A tyrosine on a loop of the target, nucleoside 2-deoxyribosyltransferase from Candidatus Saccharibacteria, marked the binding site, together with an isoleucine-rich loop nearby. A 93-residue minibinder met this surface with two helices and its C-terminal tail. All structures and effects reported here came from computational prediction, and none was measured.

Target sequence: MIIKTPVSSNQDLTPDIFLAGGVTYSPNWQKEALEMLAGTDLVVANPRRDEIISAIGETARQQIIWEFENLKSAKVVLFWFPNAETIITFLELGKELARKSNIVVGVDPDYNRRFDIETQVHLELPRAVVYTTLDETVRVAAELCGEEL

Starting binder sequence: SLEALKKEVIEQLKEATAKLGENKEKYKKVIEDILKKYGGLLTAEELLEVVNSAAEKDPEDAAEFLEQVKKVLGEDKLNKVIKLTKKNIVYDR

Predicted structure:
């Protein structure tokens, strides 16, 4: 597995999987996803930083640009909605649904906006499954990239 | 009194954080030294007062203060402060 981050030196690599979801107020679910993917040959884009960055300014602008480019280029976009507030992940879900991107969507069953996510995904992708565990969501994303976990 | 000491520590942290733009390395050290000596006395809510004060002037100073909280007081304390922080101060998705 190769991890691509906003600050990594491997920016020329195209992601197989982009990990789309909360990076500050949520639990570090990206760490769990990366642990499941560790034995694969996949390139995984992880937007979660070790450091705290401001919501505005040049660092934030570069983060947003990096996310925009890597969401567009990724082979699979994995959306995980933990039981935590999010704003930007909803914006991105709407954009990727409209682009007909290759997405995998999972949501914590206790998340208060789960119904919105399931309904919007169903309307745009009637055959898609919205998973209820991170493990299933990651496993399906890996399968779409030719890896069996 | 303990409350008078906490109030003074909070004011010193606010002042040092506001000066990060003048000399980042110097005032990072000042913040670190104050947190090492007195940071264990402060609650997440009291540390949040420093975050909010910094963010009114320069959100990047608020982020740097939070990095110092992580460095000196640990990730558990940082996570408690982060949960109280307004979503327009630190980057999230």
């Amino acid at each position: 597995m190769i991890i691509k981050t906003p600050v990594s030196s491997n920016q020329d690599l195209t992601p197989d999987i982009f990990l789309a979801g909360g990076v500050t107020y949520s639990p570090n679910w990206q760490k769990e996803a990366l642990e499941m993917l560790a034995g694969t040959d996949l390139v995984v884009a992880n937007p979660r930083r070790d450091e705290i960055i401001s919501a505005i300014g040049e660092t934030a602008r570069q983060q947003i640009i990096w996310e925009f480019e890597n969401l567009k280029s990724a082979k699979v976009v994995l959306f995980w909605f933990p039981n935590a507030e999010t704003i930007i992940t909803f914006l991105e879900l709407g954009k990727e649904l409209a682009r007909k991107s290759n997405i995998v969507v999972g949501v914590d069953p206790d998340y208060n906006r789960r119904f919105d996510i399931e309904t919007q995904v169903h309307l745009e992708l009637p055959r898609a499954v919205v998973y209820t565990t991170l493990d299933e969501t990651v496993r399906v994303a890996a399968e779409l990239c030719g890896e069996e976990l | 009194s303990l409350e008078a000491l906490k109030k003074e520590v909070i004011e010193q942290l606010k002042e040092a954080t506001a000066k990060l733009g003048e000399n980042k390395e110097k005032y990072k050290k000042v913040i670190e030294d104050i947190l090492k000596k007195y940071g264990g006395l402060l609650t997440a809510e009291e540390l949040l007062e420093v975050v909010n004060s910094a963010a009114e002037k320069d959100p990047e100073d608020a982020a740097e203060f939070l990095e110092q909280v992580k460095k000196v007081l640990g990730e558990d304390k940082l996570n408690k402060v982060i949960k109280l922080t307004k979503k327009n101060i630190v980057y999230d998705r």

The first variant changed binder Val90 to Leu, and its predicted affinity rose above that of the starting design. This tail residue had rested against target Tyr25 and Ile52, and leucine kept both while also reaching Thr24. The longer side chain probably filled the space between the two target loops more fully, although binder Lys87 no longer packed against target Glu85. The variant became the working design.

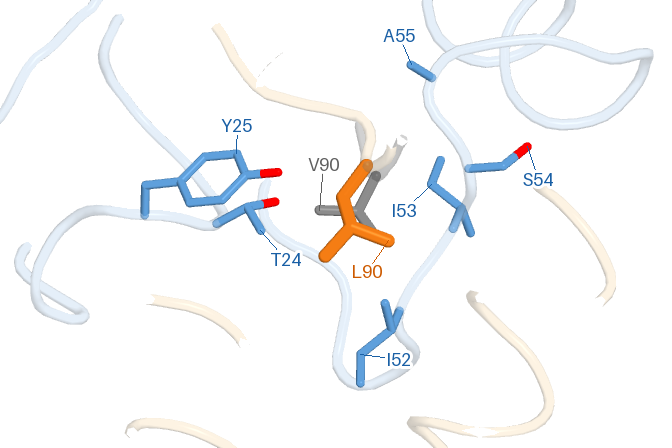
Binder Val90 to Leu, with the old side chain in gray, the new one in orange, and target residues including Thr24, Tyr25 and Ile52 in blue. Here and below, any dashes link polar atoms that lie close in one sampled model; the text goes by what most predictions agree on, which may be fewer bonds.

With binder Thr85 changed to Ala, the model suggested weaker binding than for the working design. Threonine had only grazed target Tyr25, and alanine made no consistent contact. So small a difference explained little, though threonine may have helped shape the start of the tail. Thr85 was retained.

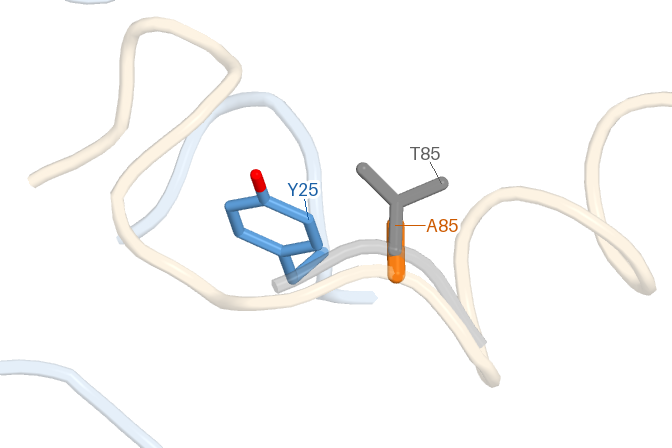
Binder Thr85 to Ala beside target Tyr25.

For binder Arg93 to Gly, computed affinity roughly matched that of the working design. The terminal arginine had formed salt bridges with target Glu67 and Glu92 and lain against Phe18, Gly21, Val23 and Pro47, whereas glycine only brushed this pocket. New contacts from binder Ile82, Leu90 and Asp92 to the target's Tyr25 loop may have compensated, or the cost of burying a charge may have offset the salt bridges. The mutation was not adopted.

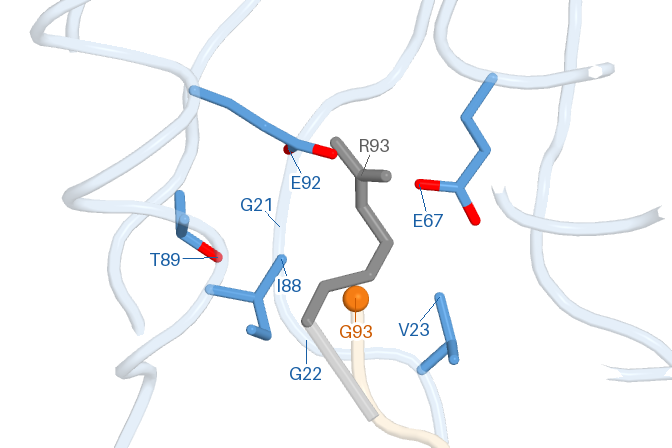
Binder Arg93 to Gly near target Gly21, Val23, Glu67 and Glu92.

Changing binder Pro59 to Thr lifted predicted affinity above that of the working design. In the fourth helix, proline's packing against target Ile56 gave way to a hydrogen bond with Ser54, suggesting that a small polar side chain suited this edge of the site. Binder Ile82 also gained contact with target Thr24, while binder Ala63 lost contact with target Ser54. Thr59 was carried forward.

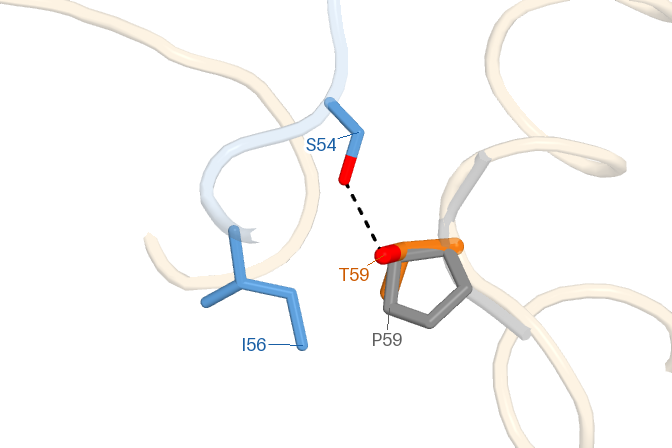
Binder Pro59 to Thr with target Ser54 and Ile56.

A variant combining binder Asp92 to Tyr and Arg93 to His was predicted to bind far less strongly than the working design. Aspartate's hydrogen bonds to the backbone of target Val23 and Thr24 disappeared, and tyrosine lay against Tyr25 and Ile87. Histidine replaced the salt bridges to target Glu67 and Glu92 with hydrogen bonds. Since position 93 had tolerated glycine, losing aspartate was the likelier cause, but neither mutation was isolated. Both were discarded.

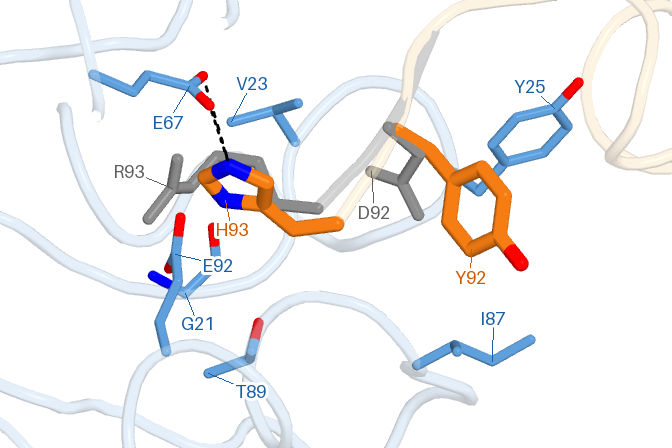
Binder Asp92 to Tyr and Arg93 to His among target Val23, Tyr25, Glu67, Ile87 and Glu92.

Binder Glu67 to Asn, paired with Thr85 to Ala, left computed affinity about level with the working design. Asparagine, in the fourth helix, preserved the packing against target Glu51 and Ile52 and the hydrogen bond to the Ile52 backbone. Alanine gave up the faint touch on target Tyr25, and binder Ala63 regained target Ser54. As alanine alone had been unfavorable, the two effects may have cancelled. The pair was set aside.

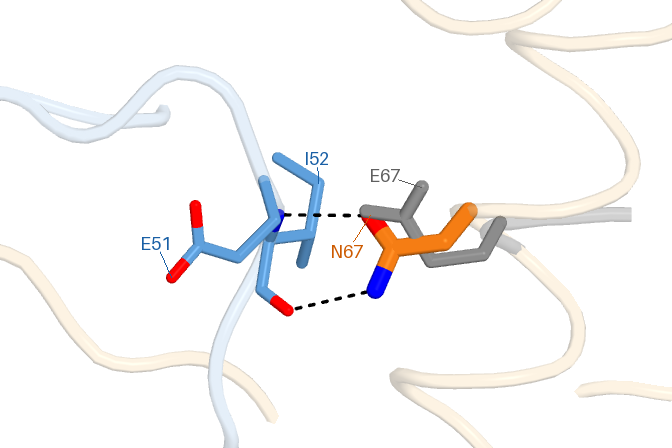
Binder Glu67 to Asn, from the paired variant, with target Glu51 and Ile52.

With binder Glu67 to Asn alone, predicted affinity climbed above that of the working design, supporting the idea of cancellation. Contacts with target Glu51 and Ile52 were unchanged and did not explain the gain. Removing a negative charge near target Asp50 and Glu51 may have eased repulsion. Asn67 entered the working design.

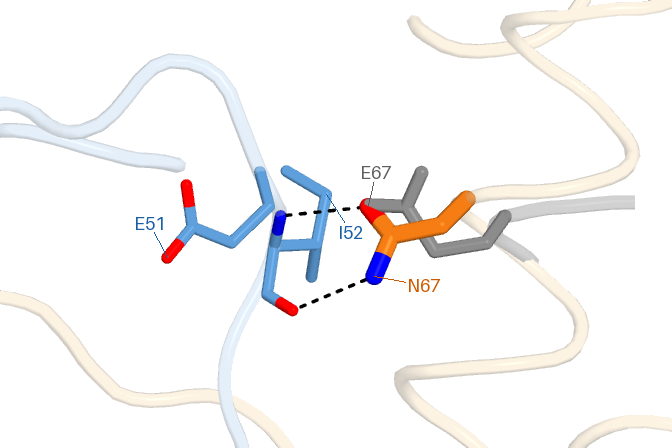
Binder Glu67 to Asn as a single mutation, with target Glu51 and Ile52.

The binder Ala63 to Lys variant appeared in the model to bind far more weakly than the working design. Alanine had sat against target Ile52, Ile53 and Ser54, and lysine lost Ile52. Binder Glu60 and Asn67 also lost their packing against target Ser54 and Ile52, respectively. The long, charged side chain probably kept the fourth helix from seating closely on this loop, and Ala63 stayed.

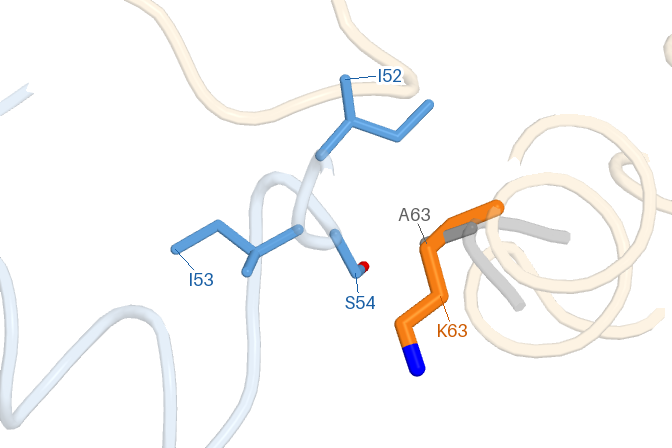
Binder Ala63 to Lys facing target Ile52, Ile53 and Ser54.

For binder Thr85 to Phe, computed affinity decreased sharply relative to the working design. The ring, like threonine, only skimmed target Tyr25, while binder Glu60, Ile82 and Lys87 lost contact with target Ser54, Ile52 and Tyr25, respectively. With both smaller and larger replacements disfavored, threonine seemed to support the local conformation, and it was kept.

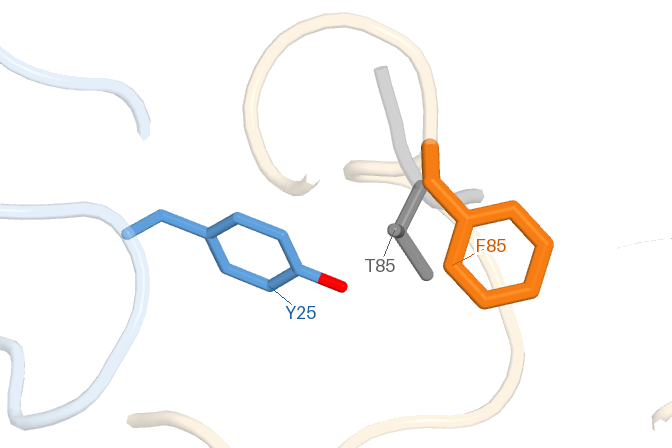
Binder Thr85 to Phe beside target Tyr25.

The predicted affinity of a variant carrying binder Val9 to Leu and Ile89 to Pro fell far below that of the working design. Position 9, in the first helix, had no lasting target contact in either form. Proline kept the backbone hydrogen bond with target Ala55, but binder Lys86 and Lys87 disengaged from target Tyr25, as did binder Ile82 from target Ile52. Proline may have strained the tail, or leucine may have disturbed the fold. Neither was retained.

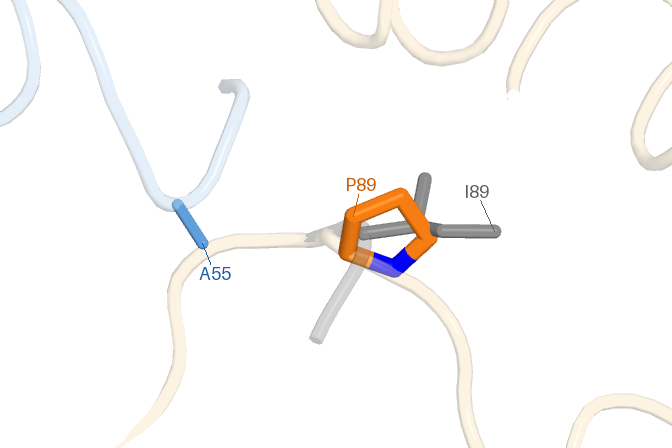
Binder Ile89 to Pro with target Ala55.

Binder Asn67 to Ser together with Arg93 to Pro gave a variant expected to bind more strongly than the working design. Serine kept the hydrogen bond to the target Ile52 backbone but shed asparagine's packing. Proline gave up the salt bridges, settled against target Gly22, Val23 and Ile88, and preserved backbone hydrogen bonds to Thr86 and Thr89. Binder Leu66 also gained contact with target Ile52. A stiffer terminus may have helped, although the gain could not be assigned to either mutation. Both were carried forward.

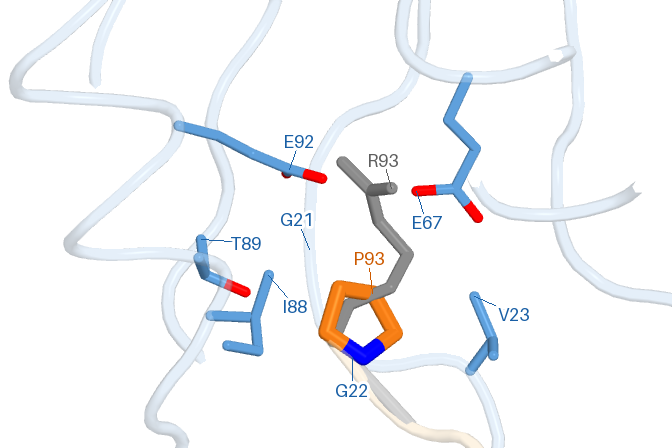
Binder Arg93 to Pro near target Gly22, Val23, Ile88 and Thr89.

On changing binder Leu90 to Trp, computed affinity decreased relative to the working design. Tryptophan held target Tyr25 and Ile52 but lost Thr24. Binder Ile82 also left Thr24, binder Lys86 lost its hydrogen bond to Tyr25, and binder Glu60 traded target Ser54 for the Glu58 backbone. The indole was probably too bulky for a space that suited leucine, which remained.

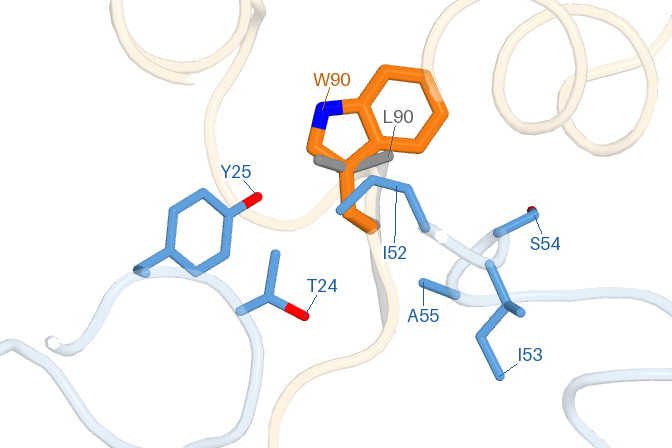
Binder Leu90 to Trp among target Thr24, Tyr25 and Ile52.

Predicted affinity for binder Leu90 to Ile plus Asp92 to Phe dropped far below that of the working design. Isoleucine touched only target Ile52, while phenylalanine exchanged the hydrogen bonds to target Val23 and Thr24 for packing against Tyr25, Glu85 and Ile87. Binder Lys87 gained a salt bridge to target Glu85, but it and Lys86 both released target Tyr25. Either mutation could have loosened the hold on that loop, and neither was kept.

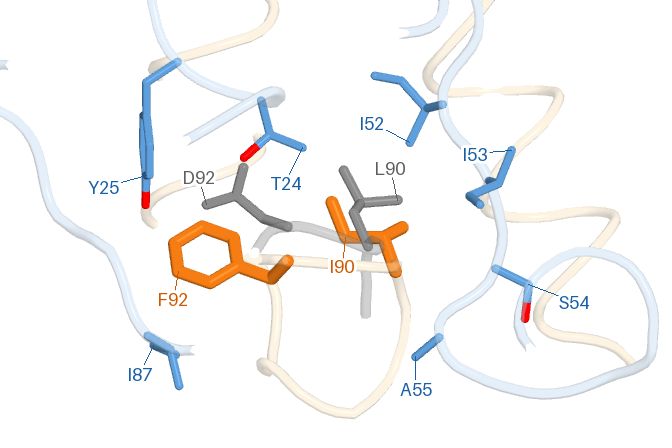
Binder Leu90 to Ile and Asp92 to Phe with target Thr24, Tyr25, Ile52 and Ile87.

The binder Tyr91 to Lys variant was modelled as binding far less strongly than the working design. Tyrosine had nestled among target Val23, Ile53, Gln63 and Ile64 and hydrogen bonded to target Glu67. The variant could not be placed reliably, so its contacts were unknown. A flexible, charged chain was presumably a poor substitute for a ring in this largely nonpolar pocket. Tyr91 was retained.

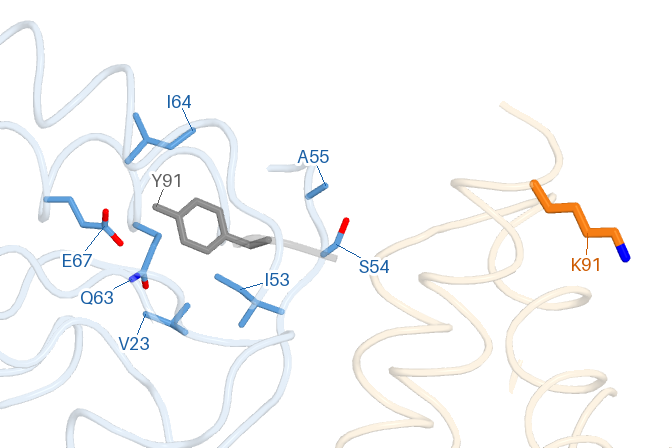
Binder Tyr91 to Lys, overlaid on the working design's pose, with target Val23, Ile53, Gln63, Ile64 and Glu67.

For binder Glu60 to Arg, computed affinity was about equal to that of the working design. Both side chains leaned on target Ser54 from the fourth helix, suggesting that charge mattered little there. The working design kept Glu60.

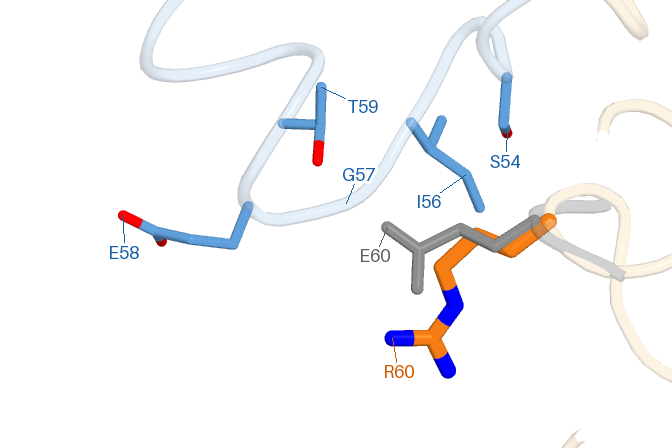
Binder Glu60 to Arg near target Ser54, Ile56 and Glu58.

After binder Pro93 was changed to Ile, predicted affinity stayed roughly level with the working design. Isoleucine kept the backbone hydrogen bonds to target Thr86 and Thr89 and reached further, to target Gly21, Pro47 and Glu67. Broader contact in this pocket again brought no evident benefit, and Pro93 remained.

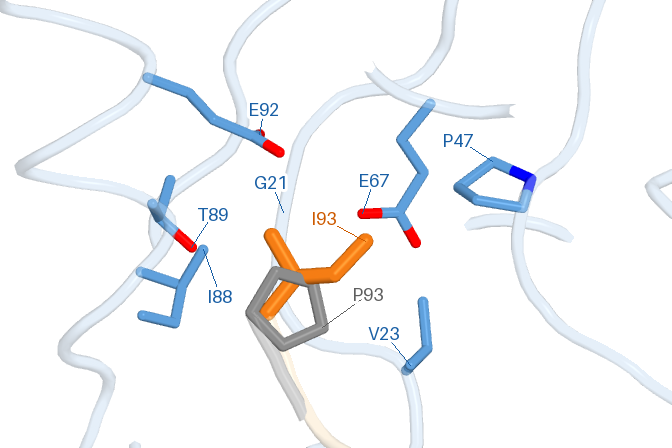
Binder Pro93 to Ile among target Gly21, Val23, Pro47, Glu67 and Ile88.

With binder Asp92 changed to Met, binding was predicted to be far weaker than for the working design. Methionine still lay against target Thr24 and Tyr25 but lacked the hydrogen bonds to the Val23 and Thr24 backbone. Binder Ile82 lost target Thr24 and Ile52, and binder Lys86 lost its bond to target Tyr25, although binder Lys87 gained a salt bridge to target Glu85. This single mutation suggested that the carboxylate anchored the tail in a way that packing could not replace. Asp92 stayed.

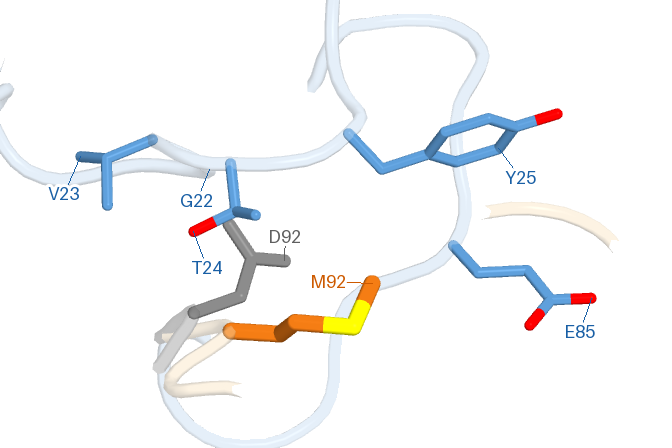
Binder Asp92 to Met with target Val23, Thr24, Tyr25 and Glu85.

The best design overall carried Val90 to Leu, Pro59 to Thr, Glu67 to Ser (by way of Asn) and Arg93 to Pro. Its interface was modelled with confidence, and its predicted binding was far better than that of the starting design.

Final binder sequence: SLEALKKEVIEQLKEATAKLGENKEKYKKVIEDILKKYGGLLTAEELLEVVNSAAEKDTEDAAEFLSQVKKVLGEDKLNKVIKLTKKNILYDP

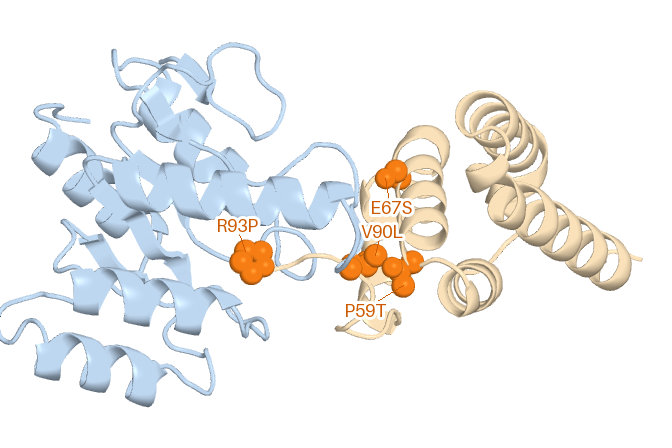
The final complex, with the target in pale blue, the binder in pale orange, and side chains that differ from the start as orange spheres.

Taken together, the predictions favored a binder whose tail gripped the target loops bearing Tyr25 and Ile52. Three binder positions appeared to carry this grip: a medium-sized hydrophobic leucine at 90 bridging the loops, an aromatic tyrosine at 91 reaching target Glu67, and an aspartate at 92 accepting hydrogen bonds from the target backbone. Threonine was preferred at binder position 85 despite scant contact. Along the binder's fourth helix, the favored residues were a hydrogen-bonding threonine at 59, a small alanine at 63 and a neutral polar side chain at 67. Binder positions 60 and 93 tolerated quite different chemistry, and the terminal salt bridges appeared dispensable. The predictions argued against lysine at 63 or 91, large rings at 85 or 90, hydrophobic replacements at 92 and, less certainly, proline at 89.